Substitutions in an antibody Fv against an HxlR family regulator

A tryptophan lies on a helix of the target, a DNA-binding HxlR family transcriptional regulator from Actinomycetes. It shares the binding site with several acidic side chains and a patch of glutamine, arginine and leucine. None of these binders was made or assayed; their structures and binding effects are predictions.

Target sequence: MSIAIDVVGGKWKLHLMWVLAEGPQRFGQIRRLLTGVSEKVLAENLRHLEAAGVVHREIYPEIPPRVEYSLTPRGEELSEALSALEAWGDKHRDHVLSCELSTA

Starting Fv: VH: QVQLVQSGAEVKKPGASVKVSCKAFGYTFIVFEIHWVRQAPGQGLEWVGWIKASTGKTNYAQKFQGRVTMTRDTSISTAYMELSRLRSDDTAVYYCARAMRITGTLSIWGQGTMVTVSS VL: DIQMTQSPSSVSASVGDRVTIACRASESISIVLNWYQQRPGKAPQLLIYAADLLQSGVPSRFSGSGSGTDFTLTINSLQPEDFATYYCQQGYSDSLTFGGGTKLEIK

Predicted complex (target, then binder):
């Protein structure tokens, strides 16, 4: 559990997972799709996901070089797990929200 | 290869129902939404609704509320759209499409299913 | 619902021409505007998403621009395969809507 939270935790990593589930994206494309993220924060999050083996960074020899980010097979597995977690949250929304109001 | 394959053409009488299937290949089905879009002959595209493959949650265009039901079977990666109480103006090609989560972008389309409603 | 208005409804042009198609939303949709091409008898195909991002495999003669309520699709140096119908679509709302389409015909 703590490893999974560390991989996807934070404001932007979940959104990155959803963006990259569509297929390979360049840094500028990702930043446009994630409105409000700074270049520094985006680069840090991508680096962390790459280090976790969830994201792959590919450099194509062009002028200028084209850099693309995509999900690895491990990243695709994580994407499926996150969808199942979303389903759990949707199923139990009313109970969870009731408990949060009671215990806050 | 990523693709959506739909069931074959249907001919129906007014008042009947039709159920169109959409089978997904080459990607993890529960990660995405499936949207349904129809096009009457010579007309534009009309959004019918979506289903979230993971939860089965749906959202229908107001025009179809009460007549459309969208379901899915995750074990065979298939989405369904059922339209009831058919009228002649329901004659159209019905498409399924996979949507990007962030932008509602319909990136992958099925080949379409012609539904003809005639007396 | 957010209404999408396309103009013109049709346009006649020649191979090599530059064509611009407009799309206007009834309220701000930020950059969440997609463009599709539909050739006769075929399913629609994604051209541009998020106002100006080209889908993989789409020729660079296609470009998009705009934000808020006013968006454009531009086709530079028309090719024979570009004669088709074009649709805009907003994805900002949970309920999607399409523009009425623009039919691009050979002159």

Numbering is sequential along each chain. Binder residues are marked VH or VL, and unmarked residues belong to the target. Each candidate was built from and compared with the reference, the best design so far, initially the starting Fv.

1. The first candidate changed VH lysine 52 to tyrosine, VL alanine 50 to lysine and VL aspartate 52 to glutamate. VH Lys52 had formed salt bridges with Glu86 and Asp90, and VL Asp52 with Arg32, while VL Ala50 grazed Arg32 and Leu33. This variant was a weaker predicted binder than the reference. It could not be placed reliably, perhaps because it removed a positive charge near acids and added one near Arg32.

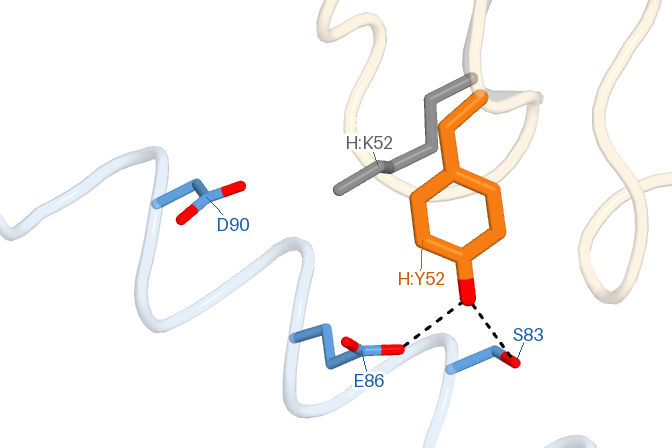
VH lysine 52 to tyrosine near Ser83, Glu86 and Asp90, with the old side chain gray, the new orange and target residues blue. In every panel, a dashed line is a polar contact in that particular model; a bond that most other predictions lack is treated as absent in the text.

2. VH phenylalanine 32 to asparagine came with VH alanine 99 to arginine and VH arginine 101 to tyrosine. The phenylalanine had rested against Ala21 and Glu22, the alanine had brushed Glu22, and the arginine had touched Trp18 and paired with Glu86. There was reason to expect weaker binding. No dependable pose emerged; lost packing or charge pairing could have contributed.

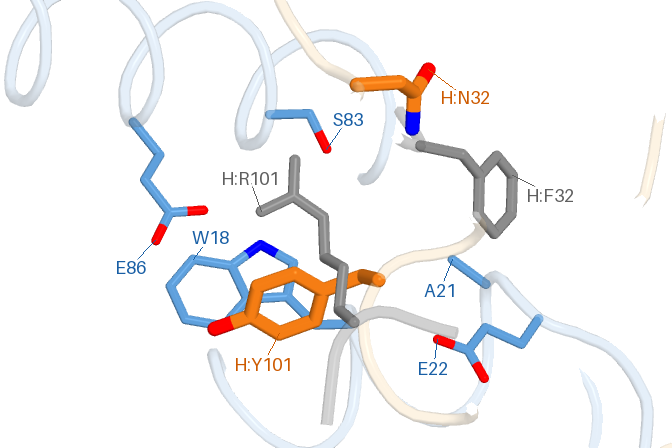
VH arginine 101 to tyrosine and VH phenylalanine 32 to asparagine, with Trp18, Ala21, Glu22 and Glu86.

3. VH arginine 98 to asparagine and VH methionine 100 to lysine replaced, respectively, a salt bridge partner and a packing partner of Glu22. Carrying both, the Fv was predicted to bind worse. Its placement was uncertain, but the new lysine apparently could not compensate.

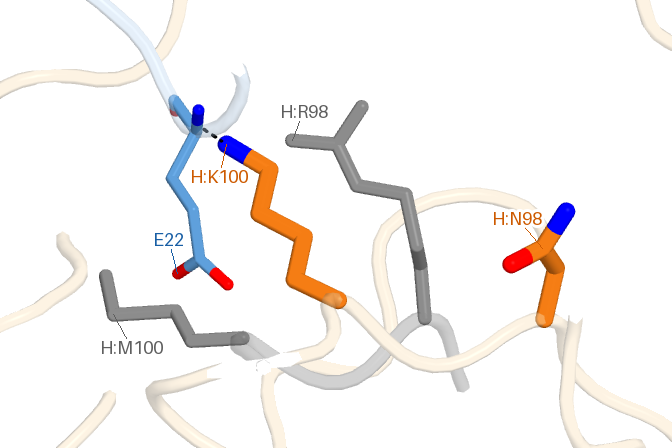
VH methionine 100 to lysine and VH arginine 98 to asparagine, beside Glu22.

4. Next came VH lysine 52 to glycine, VH serine 54 to aspartate and VH arginine 101 to histidine. The lysine had paired with Glu86 and Asp90, the serine had touched Ser83, and the arginine had met Trp18 and Glu86. The computed consequence was weakened binding. No clear pose resulted, plausibly because a more negative surface suited this acidic helix poorly.

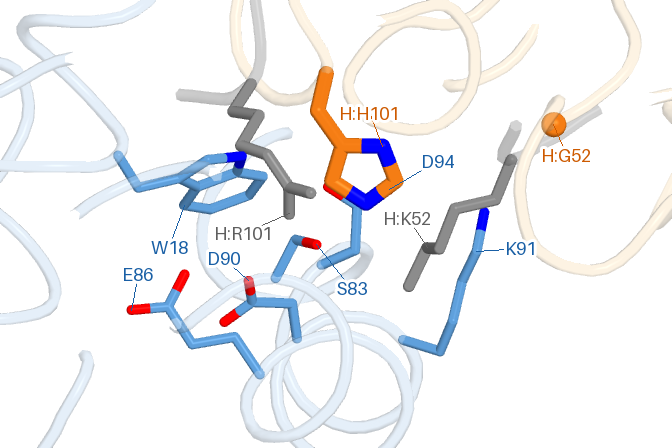
VH arginine 101 to histidine and VH lysine 52 to glycine, with Trp18, Ser83, Glu86 and Asp90.

5. VL leucine 53 to isoleucine altered a residue lying against Gln29, Arg32 and Leu33. As modelled, the variant was about as effective a binder as the reference, which stayed. Isoleucine reached only Gln29, and VL Tyr49 lost contact with Leu33, suggesting some latitude in this packing.

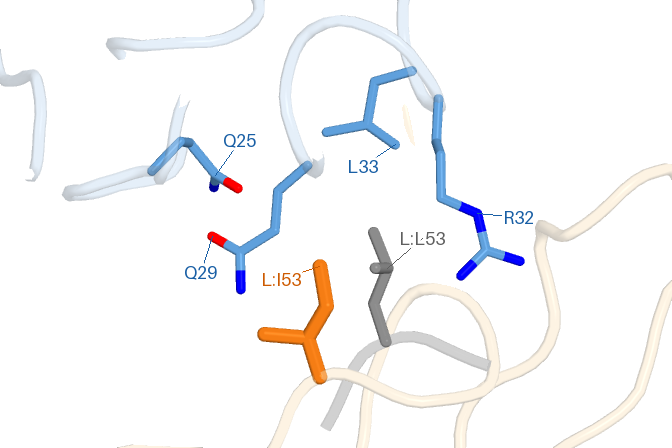
VL leucine 53 to isoleucine, with Gln25, Gln29, Arg32 and Leu33.

6. VH methionine 100 to lysine accompanied VL tyrosine 49 to histidine and VL aspartate 52 to glutamine. The methionine had touched Glu22, the framework tyrosine had hydrogen-bonded to Gln25 and touched Leu33, and the aspartate had paired with Arg32. Binding was expected to be weaker. The new contacts were unresolved, though neutralizing the partner of Arg32 was one possible cost.

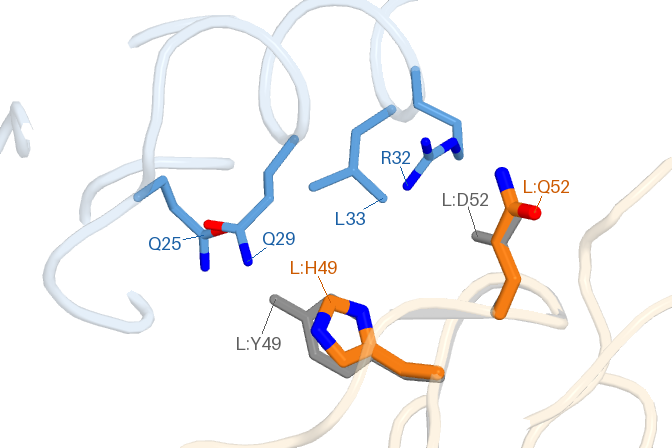
VL tyrosine 49 to histidine and VL aspartate 52 to glutamine, overlaid on the reference pose near Gln25, Gln29, Arg32 and Leu33.

7. This candidate combined VH arginine 98 to lysine, VH arginine 101 to threonine and VL leucine 53 to methionine. The arginines had paired with Glu22 and Glu86 respectively, and the leucine had met Gln29, Arg32 and Leu33. Carrying these, the modelled Fv bound worse and had no trustworthy pose. Threonine cannot form a salt bridge, which may have contributed.

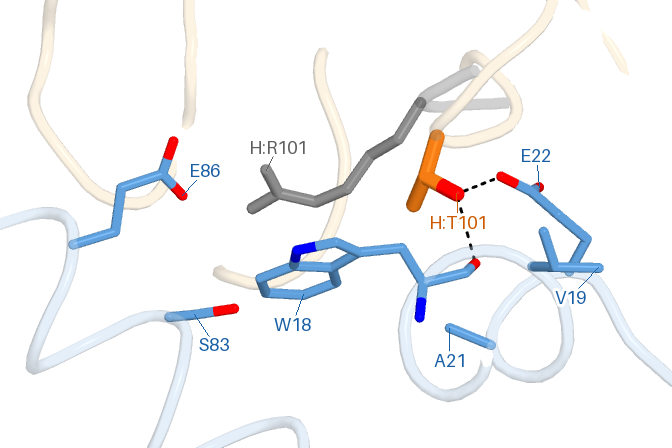
VH arginine 101 to threonine, with target residues including Trp18, Glu22 and Glu86.

8. VH isoleucine 102 to serine shortened a side chain that had skimmed His15, Val19 and Leu33. The predicted consequence was roughly preserved binding, and the reference stood. Serine made no lasting contact, while VH Arg98 gained a hydrogen bond to the Glu22 backbone. The isoleucine's bulk seemed dispensable.

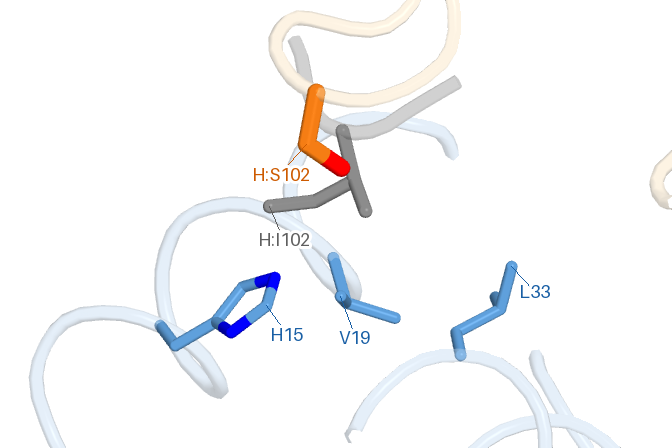
VH isoleucine 102 to serine, with His15, Val19 and Leu33.

9. VH threonine 55 to serine removed a methyl group from a residue touching Ala87 and Asp90. This variant was a stronger predicted binder and became the reference. Serine kept that packing and added a hydrogen bond to Asp90, probably because its unbranched side chain could aim the hydroxyl more freely.

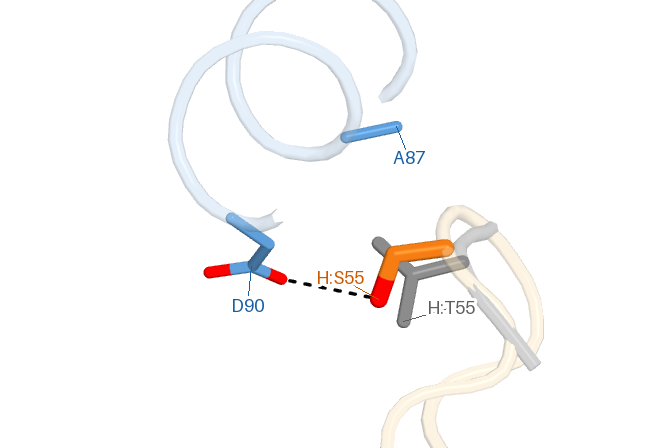
VH threonine 55 to serine, with Ala87 and Asp90.

10. VH threonine 28 to serine, VH glutamate 33 to aspartate and VH serine 107 to threonine came together. The threonine had touched Glu80, the glutamate had no regular target partner, and the serine had hydrogen-bonded to Glu22. There was reason to expect stronger binding, and all three entered the reference. VH Ser28 added a hydrogen bond to Glu80, VH Thr107 kept the bond to Glu22, and VH Asp33 stayed clear. VH Val31 also reached Glu80, and VH Ser54 hydrogen-bonded to Glu86. Better bonding to the acids may have helped, but no substitution could be credited alone.

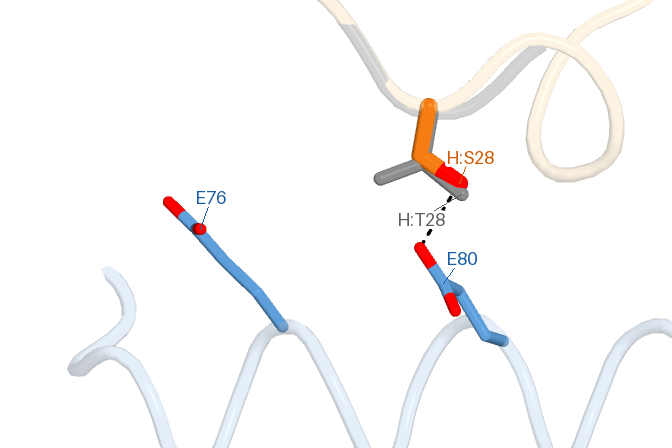
VH threonine 28 to serine, with Glu76 and Glu80.

11. VH phenylalanine 32 to methionine was paired with VL isoleucine 31 to aspartate. The ring had lain against Ala21 and Glu22, the isoleucine against Arg32 and Thr35. Carrying both, the Fv was predicted to bind far worse. Methionine kept the ring's partners, but aspartate failed to engage even the oppositely charged Arg32. Packing elsewhere on His15, Leu33 and Glu86 was lost, suggesting a generally looser fit.

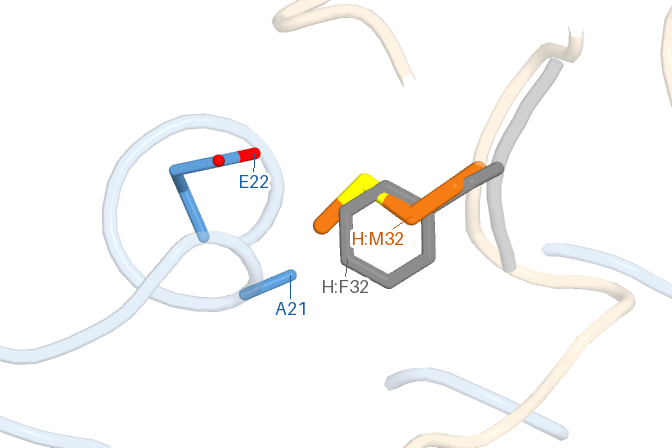
VH phenylalanine 32 to methionine, with Ala21 and Glu22.

12. VL serine 95 to aspartate changed a residue without persistent target contact. The computed consequence was essentially preserved binding, and the substitution was not kept. Although VH Met100 lost contact with Leu33, the aspartate remained away from the target, presumably too distant to matter.

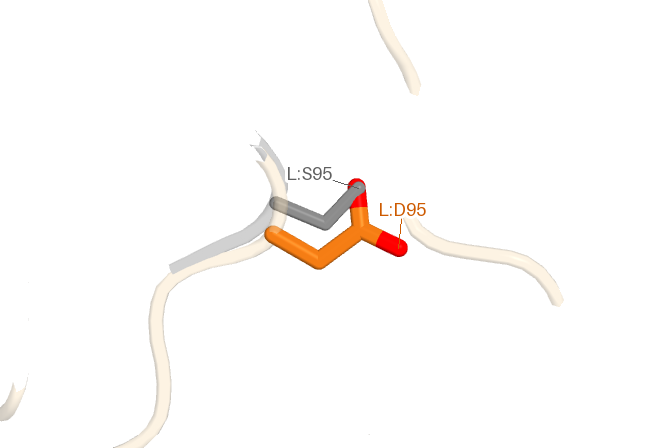
VL serine 95 to aspartate, with no target residue near enough to draw.

13. VH isoleucine 30 to leucine joined VH arginine 98 to lysine. The isoleucine had packed against Glu80 and Ser83, its backbone hydrogen-bonding to Ser83, and the arginine had paired with Glu22. The variant was a weaker predicted binder. The backbone bond and salt bridge survived, and the VL Ala50 backbone bonded to Arg32, but the isoleucine's packing and the VH Ser54 bond to Glu86 disappeared. Shape may therefore have mattered even where chemistry was conserved.

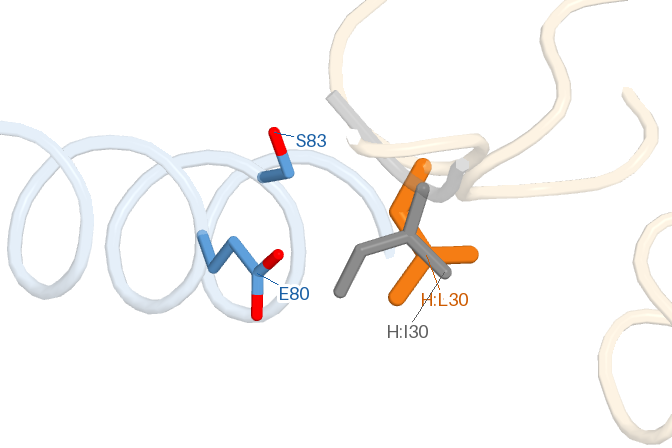
VH isoleucine 30 to leucine, with Glu80 and Ser83.

14. VH arginine 98 to histidine changed only the salt bridge partner of Glu22. There was reason to expect far weaker binding. Histidine scarcely reached Glu22, and contacts elsewhere with His15, Leu33 and Glu86 fell away. Shorter and mostly uncharged, it probably could not replace the arginine as an anchor.

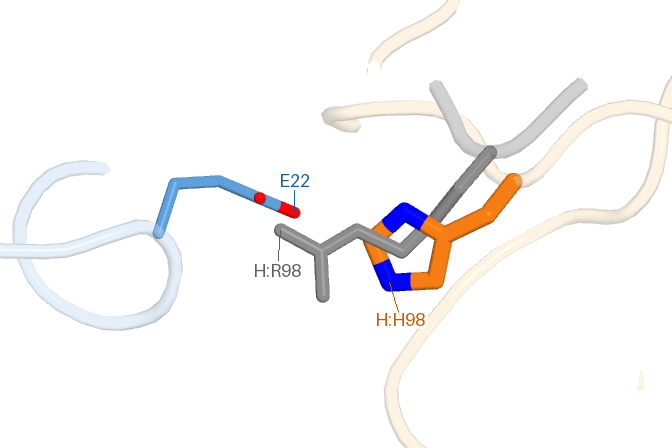
VH arginine 98 to histidine, beside Glu22.

15. VH isoleucine 30 to glutamine, VH phenylalanine 32 to tyrosine and VH threonine 107 to histidine were combined. The isoleucine had touched Glu80 and Ser83, the phenylalanine Ala21 and Glu22, and the threonine had hydrogen-bonded to Glu22. Carrying these, the modelled Fv bound far worse. Glutamine merely brushed Ser83 and histidine Glu22, while tyrosine exchanged packing for a hydrogen bond to the Ala21 backbone, apparently too little compensation.

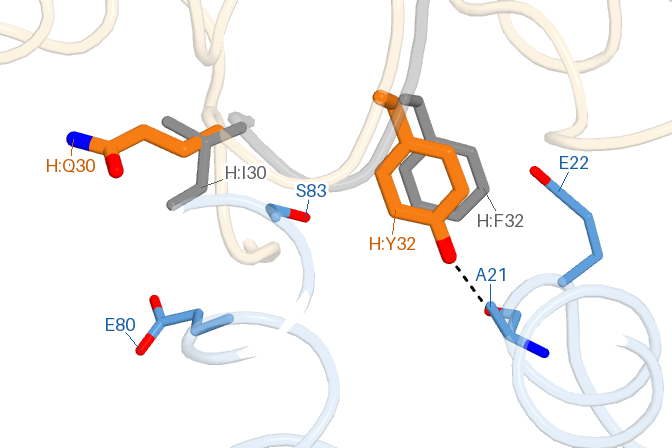
VH phenylalanine 32 to tyrosine and VH isoleucine 30 to glutamine, with Ala21, Glu22, Glu80 and Ser83.

16. VH valine 31 to asparagine came with VH isoleucine 102 to phenylalanine and VL isoleucine 31 to lysine. In the reference, VH Val31 touched Ser79 and Glu80; VH Ile102 touched His15, Trp18 and Val19; and VL Ile31 touched Arg32 and Thr35. The predicted consequence was greatly weakened binding. Without a reliable pose, crowding by the ring and repulsion from Arg32 remained conjectures.

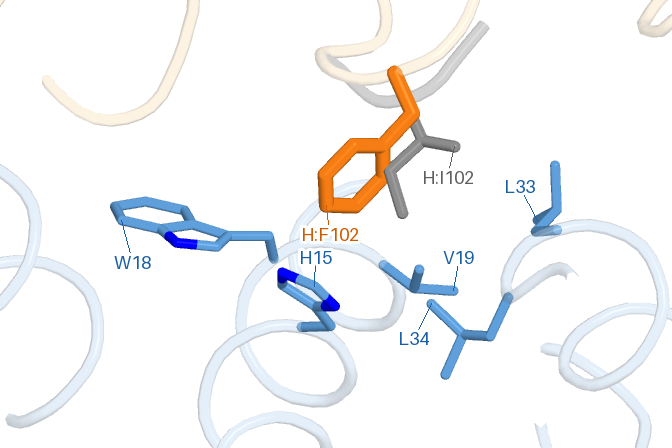
VH isoleucine 102 to phenylalanine, with His15, Trp18, Val19, Leu33 and Leu34.

17. VH arginine 101 to proline and VL tyrosine 49 to alanine replaced a partner of Glu86 and a partner of Gln25 and Leu33. The variant was a far weaker predicted binder. Its position was unresolved, but neither new side chain could supply the former polar interactions, a likely cost.

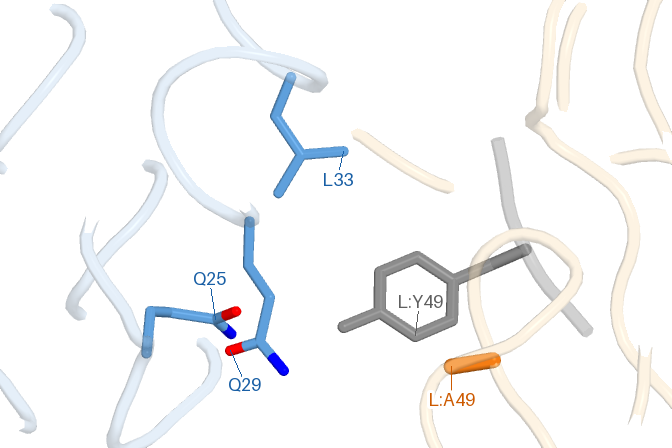
VL tyrosine 49 to alanine, with Gln25, Gln29 and Leu33.

18. VH isoleucine 102 to proline accompanied VH glycine 104 to asparagine. The isoleucine had met His15, Trp18 and Val19; the glycine had no stable target contact. There was reason to expect stronger binding, and both were kept. Proline only grazed Val19 and Leu33, and asparagine found no target partner. The VL Ala50 backbone gained a hydrogen bond to Arg32, while VH Ser54 lost its bond to Glu86 and VL Ile31 left Thr35. These contacts did not explain the gain; a stiffer CDR-H3 loop was one possibility.

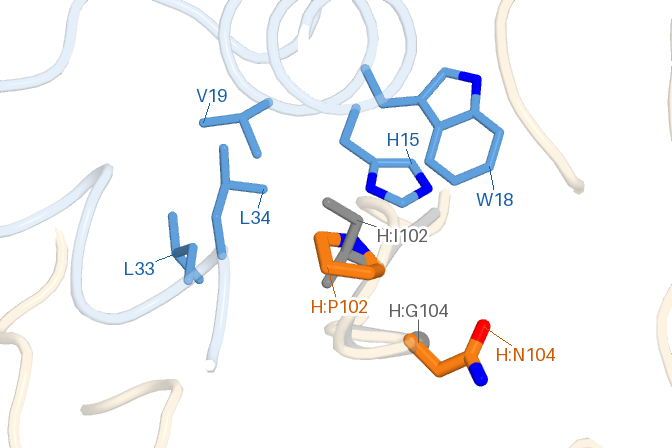
VH isoleucine 102 to proline and VH glycine 104 to asparagine, with His15, Trp18, Val19, Leu33 and Leu34.

Candidate 18 was the best overall, predicted to bind far better than the starting Fv, with an interface modelled at moderate confidence. Its new residues were VH Ser28, VH Asp33, VH Ser55, VH Pro102, VH Asn104 and VH Thr107.

Final Fv: VH: QVQLVQSGAEVKKPGASVKVSCKAFGYSFIVFDIHWVRQAPGQGLEWVGWIKASSGKTNYAQKFQGRVTMTRDTSISTAYMELSRLRSDDTAVYYCARAMRPTNTLTIWGQGTMVTVSS VL: DIQMTQSPSSVSASVGDRVTIACRASESISIVLNWYQQRPGKAPQLLIYAADLLQSGVPSRFSGSGSGTDFTLTINSLQPEDFATYYCQQGYSDSLTFGGGTKLEIK

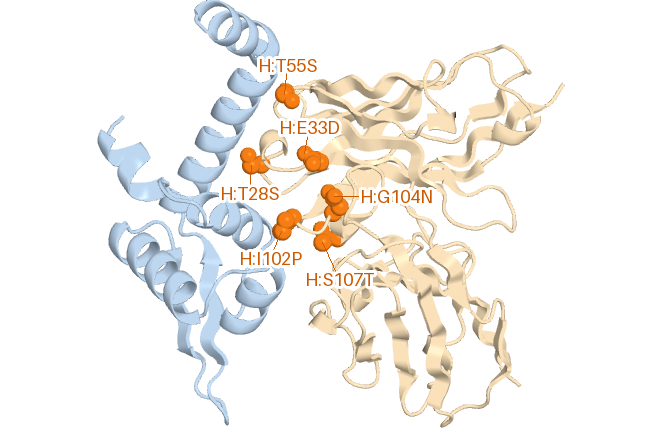
The final complex, with the target pale blue, the binder pale orange and side chains differing from the start as orange spheres.

The predictions favored matching the target's charges: VH Arg98 against Glu22, VH Lys52 against Glu86 and Asp90, VH Arg101 against Glu86 while lying on Trp18, and VL Asp52 against Arg32. Of these, only VH Arg98 was varied alone. They also favored small hydroxyl side chains facing acids, most clearly VH Ser55 at Asp90, along with VH Ser28 at Glu80 and VH Thr107 at Glu22. Hydrophobic or aromatic residues supplied the packing at VH positions 30, 31, 32 and 100 and VL positions 31, 49 and 53, whereas VH position 102 needed little bulk. Although the evidence came mostly from combined substitutions, the predictions argued against removing the salt bridge partners or replacing the packing residues with polar or charged ones.